Designing a nanobody against CutA1

The target is the divalent ion tolerance protein CutA1 from Prochlorococcus.

Target sequence: MSLSSFNQEIYLVITTEFDKKNASKLANLLLREKLIPCVTFKNIESHFWWEGNINQSQEVQLMIKCKKENLDNVCNKISELHSYEIPEIIYFRVSANKNYHHWMNSI

Starting nanobody, numbered sequentially rather than by an antibody scheme: QLQLVESGGGLVQAGGSLRLSCTASGSTSSMGWFRQGPGKEREFVAYIKRTGLTAYYADSVKGRFTISRDNAKNTLYLQMNSLKSEDTAVYYCAATRFPFGLDFTVWGKGTRVTVSS

The two are predicted to dock like this:
Amino acid sequence: MSLSSFNQEIYLVITTEFDKKNASKLANLLLREKLIPCVTFKNIESHFWWEGNINQSQEVQLMIKCKKENLDNVCNKISELHSYEIPEIIYFRVSANKNYHHWMNSI
Amino acid sequence: QLQLVESGGGLVQAGGSLRLSCTASGSTSSMGWFRQGPGKEREFVAYIKRTGLTAYYADSVKGRFTISRDNAKNTLYLQMNSLKSEDTAVYYCAATRFPFGLDFTVWGKGTRVTVSS
């Protein structure tokens, strides 16, 4: 199999919510507006600095696939709807197989 | 060191209205209201972000309660309309510990709301 069939550009957007209820609320809004075709959840433990101390929290990570043309709107919508005052919103470009990319565009 | 002081609780007839206030001793991030009814666990009512003033509500109060805040006065409000007997509770003001989480760890002492039929 050649990687030449994995030449379709998509974006992964990662954000983190407080719990599954908040993650589901955010995900459902993005899906209903057809801004994204799918999202997966992972339970995570976050370690971070705050006010001179290392803290821990149990959170839910959302891994969101989206088209390049929707990226700005998706990130802006997450920023607007997220439960946190300062949400984590990061993204990176990835290559996808042709059939998966085709399905994303049909949504 | 951050302190939250609630006020505005009292006795009100079903169908009536009441406005709660909470004054913070300093700047805060997200703030919210929780309540604890007789024999029940503390439950979420509403919270509001400092930036953009976006508000979030529990399903049981949506459409009847309105949360708001005045950042210049460090004051949080809860307008409660169409009150029901099940809204009887001690209402607590709370604030989040960090701006990138939803852990409400700073609490006021509460103000009692009693809704009579």
């Amino acid at each position: 199999m050649s990687l030449s069939s994995f030449n379709q550009e998509i974006y992964l957007v990662i954000t983190t919510e407080f719990d599954k209820k908040n993650a589901s609320k955010l995900a459902n809004l993005l899906l209903r507006e057809k801004l994204i075709p799918c999202v997966t959840f992972k339970n995570i433990e976050s370690h971070f600095w705050w006010e001179g101390n290392i803290n821990q929290s149990q959170e839910v990570q959302l891994m969101i696939k989206c088209k390049k043309e929707n990226l700005d709107n998706v990130c802006n919508k997450i920023s607007e709807l997220h439960s946190y005052e300062i949400p984590e919103i990061i993204y990176f470009r990835v290559s996808a197989n042709k059939n998966y990319h085709h399905w994303m565009n049909s949504i | 060191q951050l302190q939250l002081v609630e006020s505005g609780g009292g006795l009100v007839q079903a169908g009536g209205s009441l406005r709660l206030s909470c004054t913070a001793s300093g700047s805060t991030s997200s703030m919210g209201w929780f309540r604890q009814g007789p024999g029940k666990e503390r439950e979420f009512v509403a919270y509001i972000k400092r930036t953009g003033l976006t508000a979030y509500y529990a399903d049981s109060v949506k459409g009847r309660f309105t949360i708001s805040r005045d950042n210049a006065k460090n004051t949080l409000y809860l307008q409660m309309n169409s009150l029901k007997s099940e809204d009887t509770a001690v209402y607590y003001c709370a604030a989040t510990r960090f701006p990138f989480g939803l852990d409400f760890t700073v609490w006021g002492k509460g103000t009692r709301v009693t809704v009579s039929s």

All structures and binding changes here are computed predictions, not experimental observations.

1. Problem: Is the double swap F98M and P99S a gain or a loss for binding, in your view? Solution: A predicted loss. Binder position 98 gives up target N55, and S99 keeps proline's backbone hydrogen bonds but no longer rests against target E85. Binder T51 and R97 also lose hydrogen bonds to target E85 and N55, respectively. Neither swap can be blamed alone.

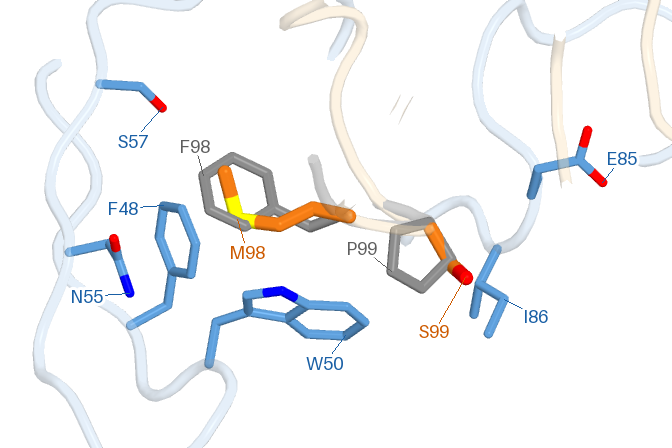
F98M and P99S, with old side chains gray, new ones orange, and target residues including W50, N55 and E85 blue. Each close-up shows one of several predicted models, with close polar atoms joined by dashes; the text counts only contacts that most of the models share.

2. Problem: How would you label D103R: gain, loss or neutral? Solution: Loss, as modelled. The binder's aspartate lies against target F18, which arginine only grazes. A new contact between binder K49 and target E85 apparently does not compensate.

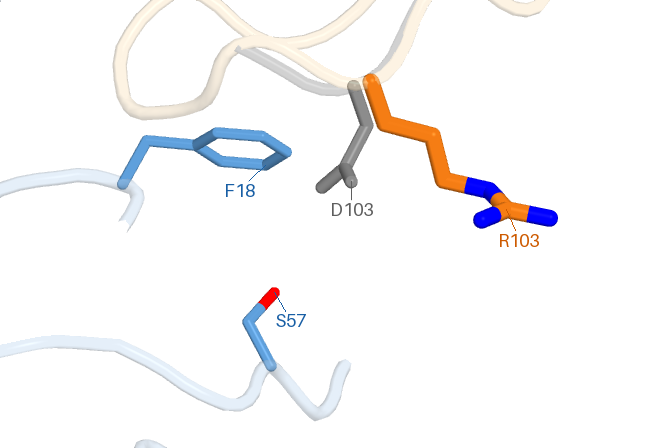
D103R beside target F18 and S57.

3. Problem: Do T96V and F98N together help or hurt? Solution: They help predicted binding, and this candidate becomes the parent sequence. Binder position 96 makes no lasting target contact either way. N98 keeps target W50 but releases F48 and N55. Binder R97 trades its hydrogen bond to target N55 for a salt bridge with E51, which may explain the pair's benefit.

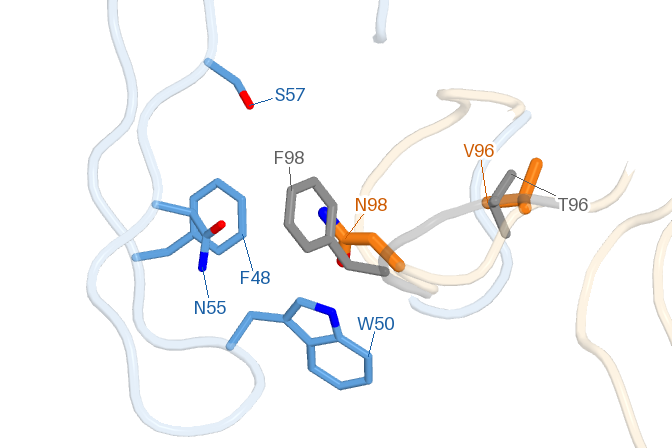
T96V and F98N with target F48, W50 and N55.

4. Problem: Would you call N98I a gain or a loss? Solution: Seemingly neither; the prediction is a wash, so N98 stays. Isoleucine touches target F48 as well as W50, and binder F100 also reaches F48, but this extra hydrophobic contact brings no clear advantage.

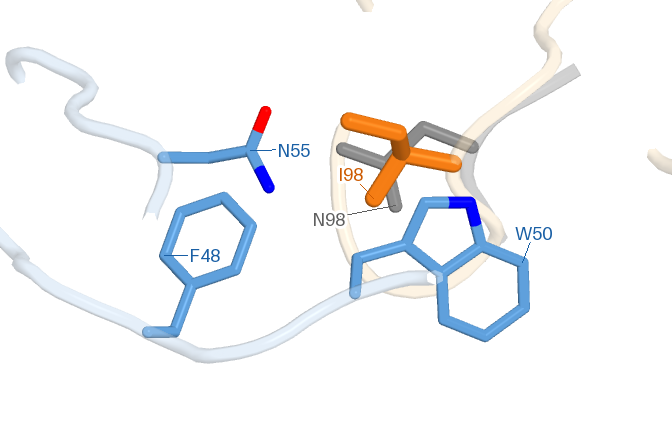
N98I near target F48, W50 and N55.

5. Problem: Is R97Y a gain, a loss or neutral? Solution: A computed loss. Tyrosine leans on target W50 and E51 and hydrogen bonds to the latter, but cannot form arginine's salt bridge. Positive charge facing this glutamate probably matters more than added packing.

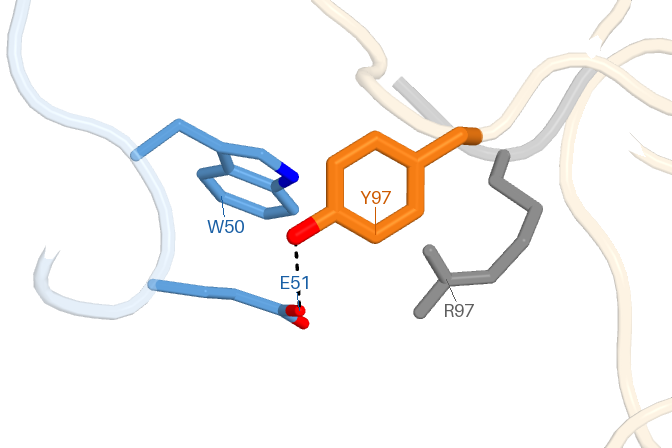
R97Y with target W50 and E51.

6. Problem: Does pairing R97K with L102K help or hurt? Solution: It is predicted to hurt. Binder K97 preserves the salt bridge to target E51, while K102 retains target F18 and Y84, adds S83 and hydrogen bonds to N22. Placing a charge against aromatic rings may be costly, but the swaps are not separated.

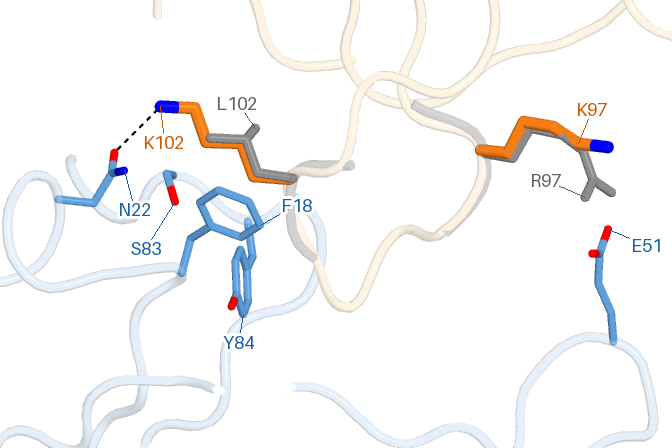
R97K and L102K with target F18, N22, E51 and Y84.

7. Problem: In your view, is N98D with P99F a gain or a loss? Solution: A large predicted loss. In the parent sequence, both positions touch target W50, and P99 makes backbone hydrogen bonds with target E85 and I86. The candidate cannot be placed reliably on the target, so its contacts offer no explanation.

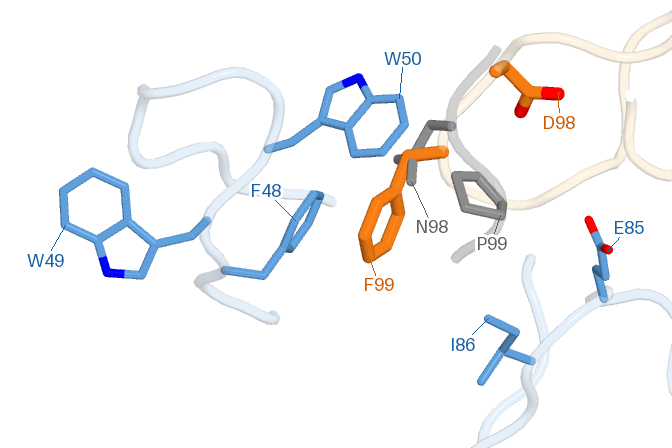
N98D and P99F with target W50, E85 and I86.

8. Problem: Which label fits G101M: gain, loss or neutral? Solution: Neutral in the prediction, so it is not kept. Glycine hardly reaches target Y84, whereas methionine spreads across target F18, F48, S57, E59 and Y84. Simply filling this partly polar space seems insufficient.

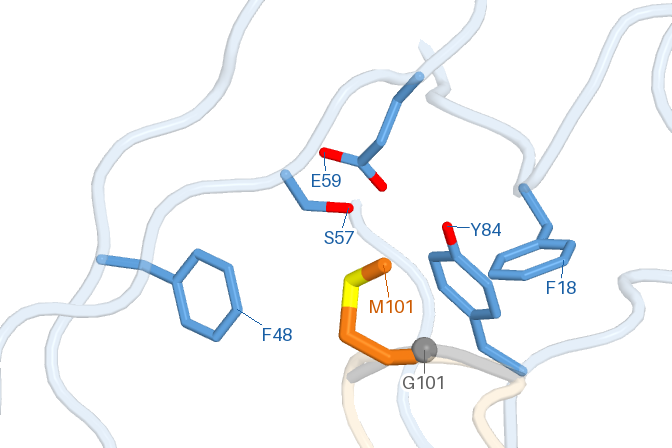
G101M among target F18, F48, S57, E59 and Y84.

9. Problem: Does G101R help or hurt binding? Solution: It helps, as computed, and joins the parent sequence. Arginine lies along target F48, hydrogen bonds to S57 and Y84, and forms a salt bridge with E59, although binder D103 loses its packing against target F18. Since methionine brings no gain here, charge and hydrogen bonding are the likely reasons.

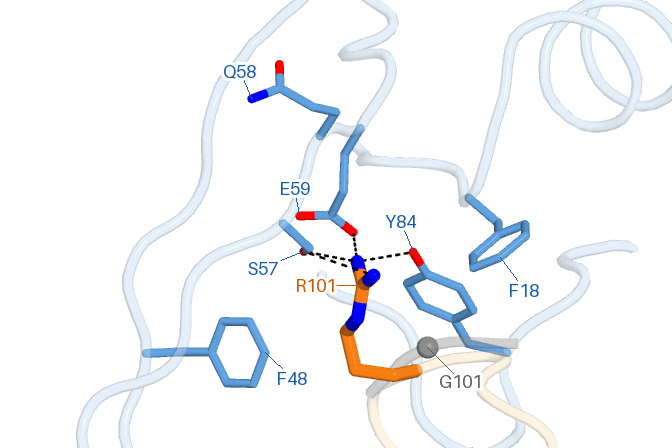
G101R among target F48, S57, E59 and Y84.

10. Problem: Would you expect a gain or a loss from K49L? Solution: A large modelled loss. The binder's lysine hydrogen bonds to the target backbone at S79, E80, H82 and Y84, where a helix runs into a loop. Leucine has no side-chain donor and merely touches target S83, while binder R50 loses its backbone hydrogen bond to target E85. Exposed carbonyls at a helix end plausibly favor lysine's positive tip.

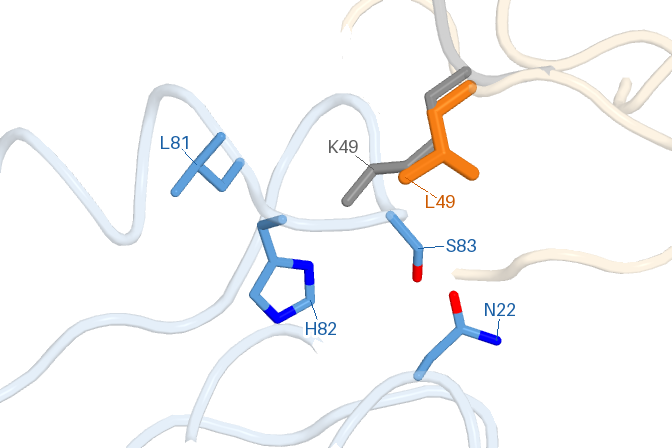
K49L near target L81, H82 and S83, with the old binder laid onto the new pose.

11. Problem: Does L102V count as gain, loss or neutral? Solution: A predicted loss. Valine meets the same target residues as leucine, F18, S83 and Y84, so the contacts do not explain the drop. Its shorter reach may make a looser fit.

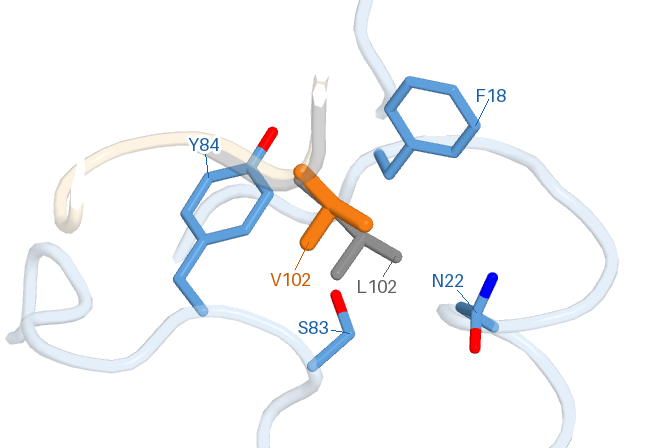
L102V beside target F18, S83 and Y84.

12. Problem: Would you say L102I helps or hurts? Solution: It hurts predicted binding. Target F18, S83 and Y84 again stay in contact. Isoleucine matches leucine in size but, like valine, branches next to the backbone, which suggests that shape matters here.

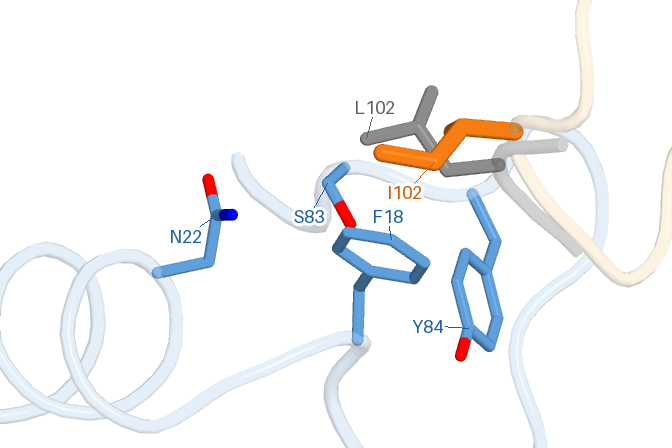
L102I beside target F18, S83 and Y84.

13. Problem: With binder R101 now present, is D103R a gain or a loss? Solution: A computed wash, and D103 stays. Aspartate now only brushes target F18, and arginine finds no steady partner. The swap may cost less than in candidate 2 because little contact remains to be lost.

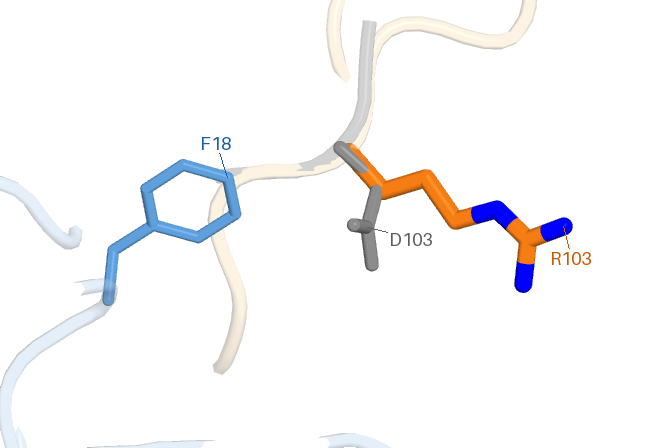
D103R with target F18.

14. Problem: How would you label R97W with L102Y: gain, loss or neutral? Solution: Loss, by prediction. Tryptophan touches target W50 but replaces the E51 salt bridge with a hydrogen bond, while tyrosine keeps leucine's partners. Binder R101 also loses its hydrogen bond to target S57. The missing charge echoes candidate 5, though either swap could contribute.

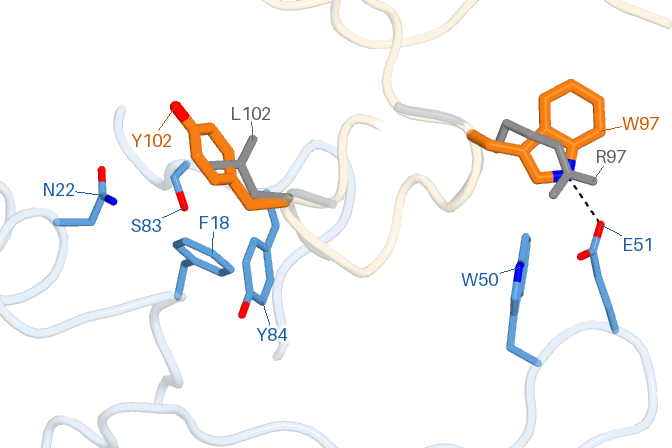
R97W and L102Y with target F18, W50, E51 and Y84.

15. Problem: Does Y47F help or hurt? Solution: It is predicted to help, and enters the parent sequence. The ring rests on target S83 with or without its hydroxyl. Elsewhere, binder T51 takes over from binder S30 in hydrogen bonding to target E85. The benefit may be indirect, but the contacts do not settle its cause.

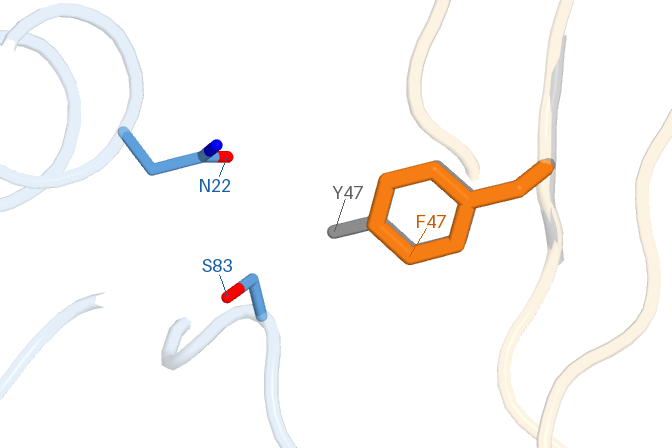
Y47F near target N22 and S83.

16. Problem: Do you see N98F as a gain or a loss? Solution: A large computed loss. Phenylalanine adds target F48 and N55 to the W50 contact, but binder R97 loses its salt bridge to target E51, and binder K49 its hydrogen bond to target S79. Together with candidates 3 and 4, this suggests that the bulky ring disrupts a salt bridge that asparagine and isoleucine allow.

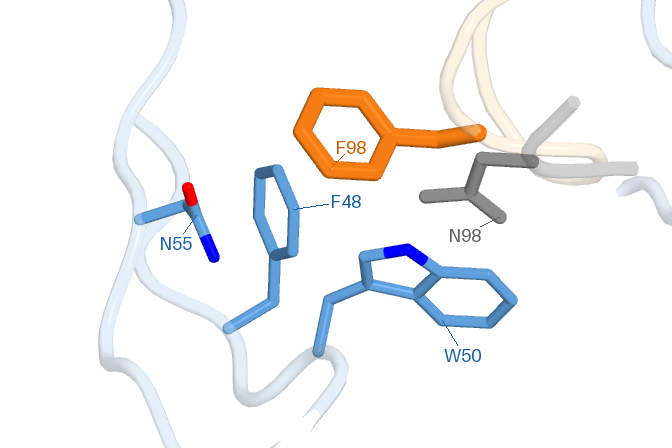
N98F near target F48, W50 and N55.

17. Problem: Is T54R with F100Y a gain, a loss or neutral? Solution: Neutral as modelled, so neither is kept. Binder position 54 exchanges a hydrogen bond to the backbone of target E80 for a salt bridge with it and contact with L81. Y100 adds target W50 alongside I86. Binder K49 loses its bond to target S79, possibly offsetting these additions.

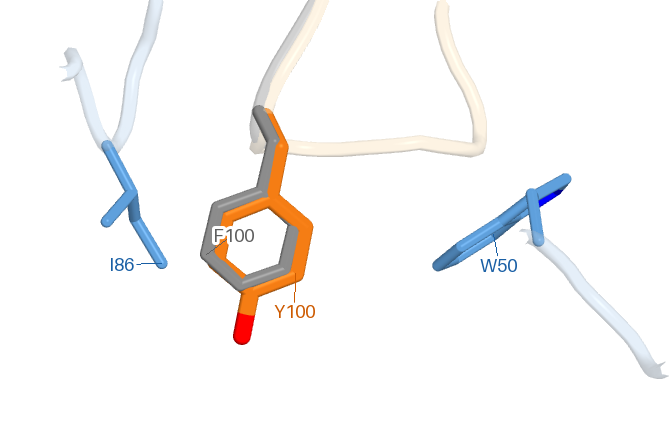
F100Y beside target W50 and I86.

18. Problem: Does S29Y help or hurt binding? Solution: Neither, in the prediction, and S29 stays. Tyrosine settles against target E85, which serine scarcely reaches. Binder S30 gains hydrogen bonds to that glutamate as binder T51 lets go, so the contacts seem mainly redistributed.

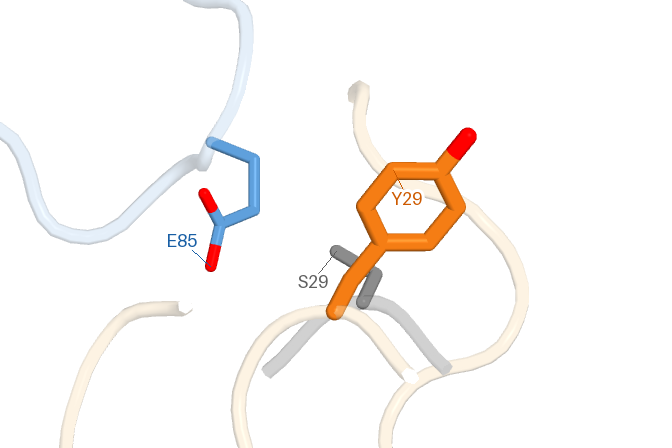
S29Y beside target E85.

The best design is candidate 15, carrying Y47F, T96V, F98N and G101R. It is predicted to bind far better than the starting nanobody, with moderate confidence in the modelled interface.

Final sequence: QLQLVESGGGLVQAGGSLRLSCTASGSTSSMGWFRQGPGKEREFVAFIKRTGLTAYYADSVKGRFTISRDNAKNTLYLQMNSLKSEDTAVYYCAAVRNPFRLDFTVWGKGTRVTVSS

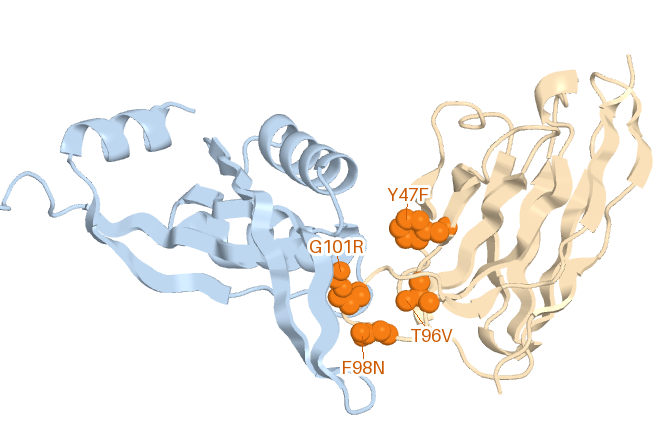
The final complex, with the target pale blue, the binder pale orange and side chains that differ from the start as orange spheres.

The predictions favor a binder with precisely placed positive charges: K49 facing the target backbone between S79 and Y84, R97 paired with target E51, and R101 paired with target E59. Arginine at 103, or at 54 alongside F100Y, brings no benefit.

Around these charges, they favor phenylalanine at 47 against target S83, leucine at 102 against target F18 and Y84, and a modest side chain such as asparagine or isoleucine at 98 against target W50. Binder P99 pairs its backbone with target E85 and I86 and seems worth keeping, although it is only replaced in double swaps. Binder R50 and T51 also hold target E85, while T54 and Y56 hydrogen bond to the target backbone from E80 to H82.

The predictions disfavor leucine at 49, aromatic rings at 97 or 98, and valine or isoleucine at 102. Extra packing alone earns little, and is best avoided where it costs a salt bridge or the lysine's hold on the target backbone.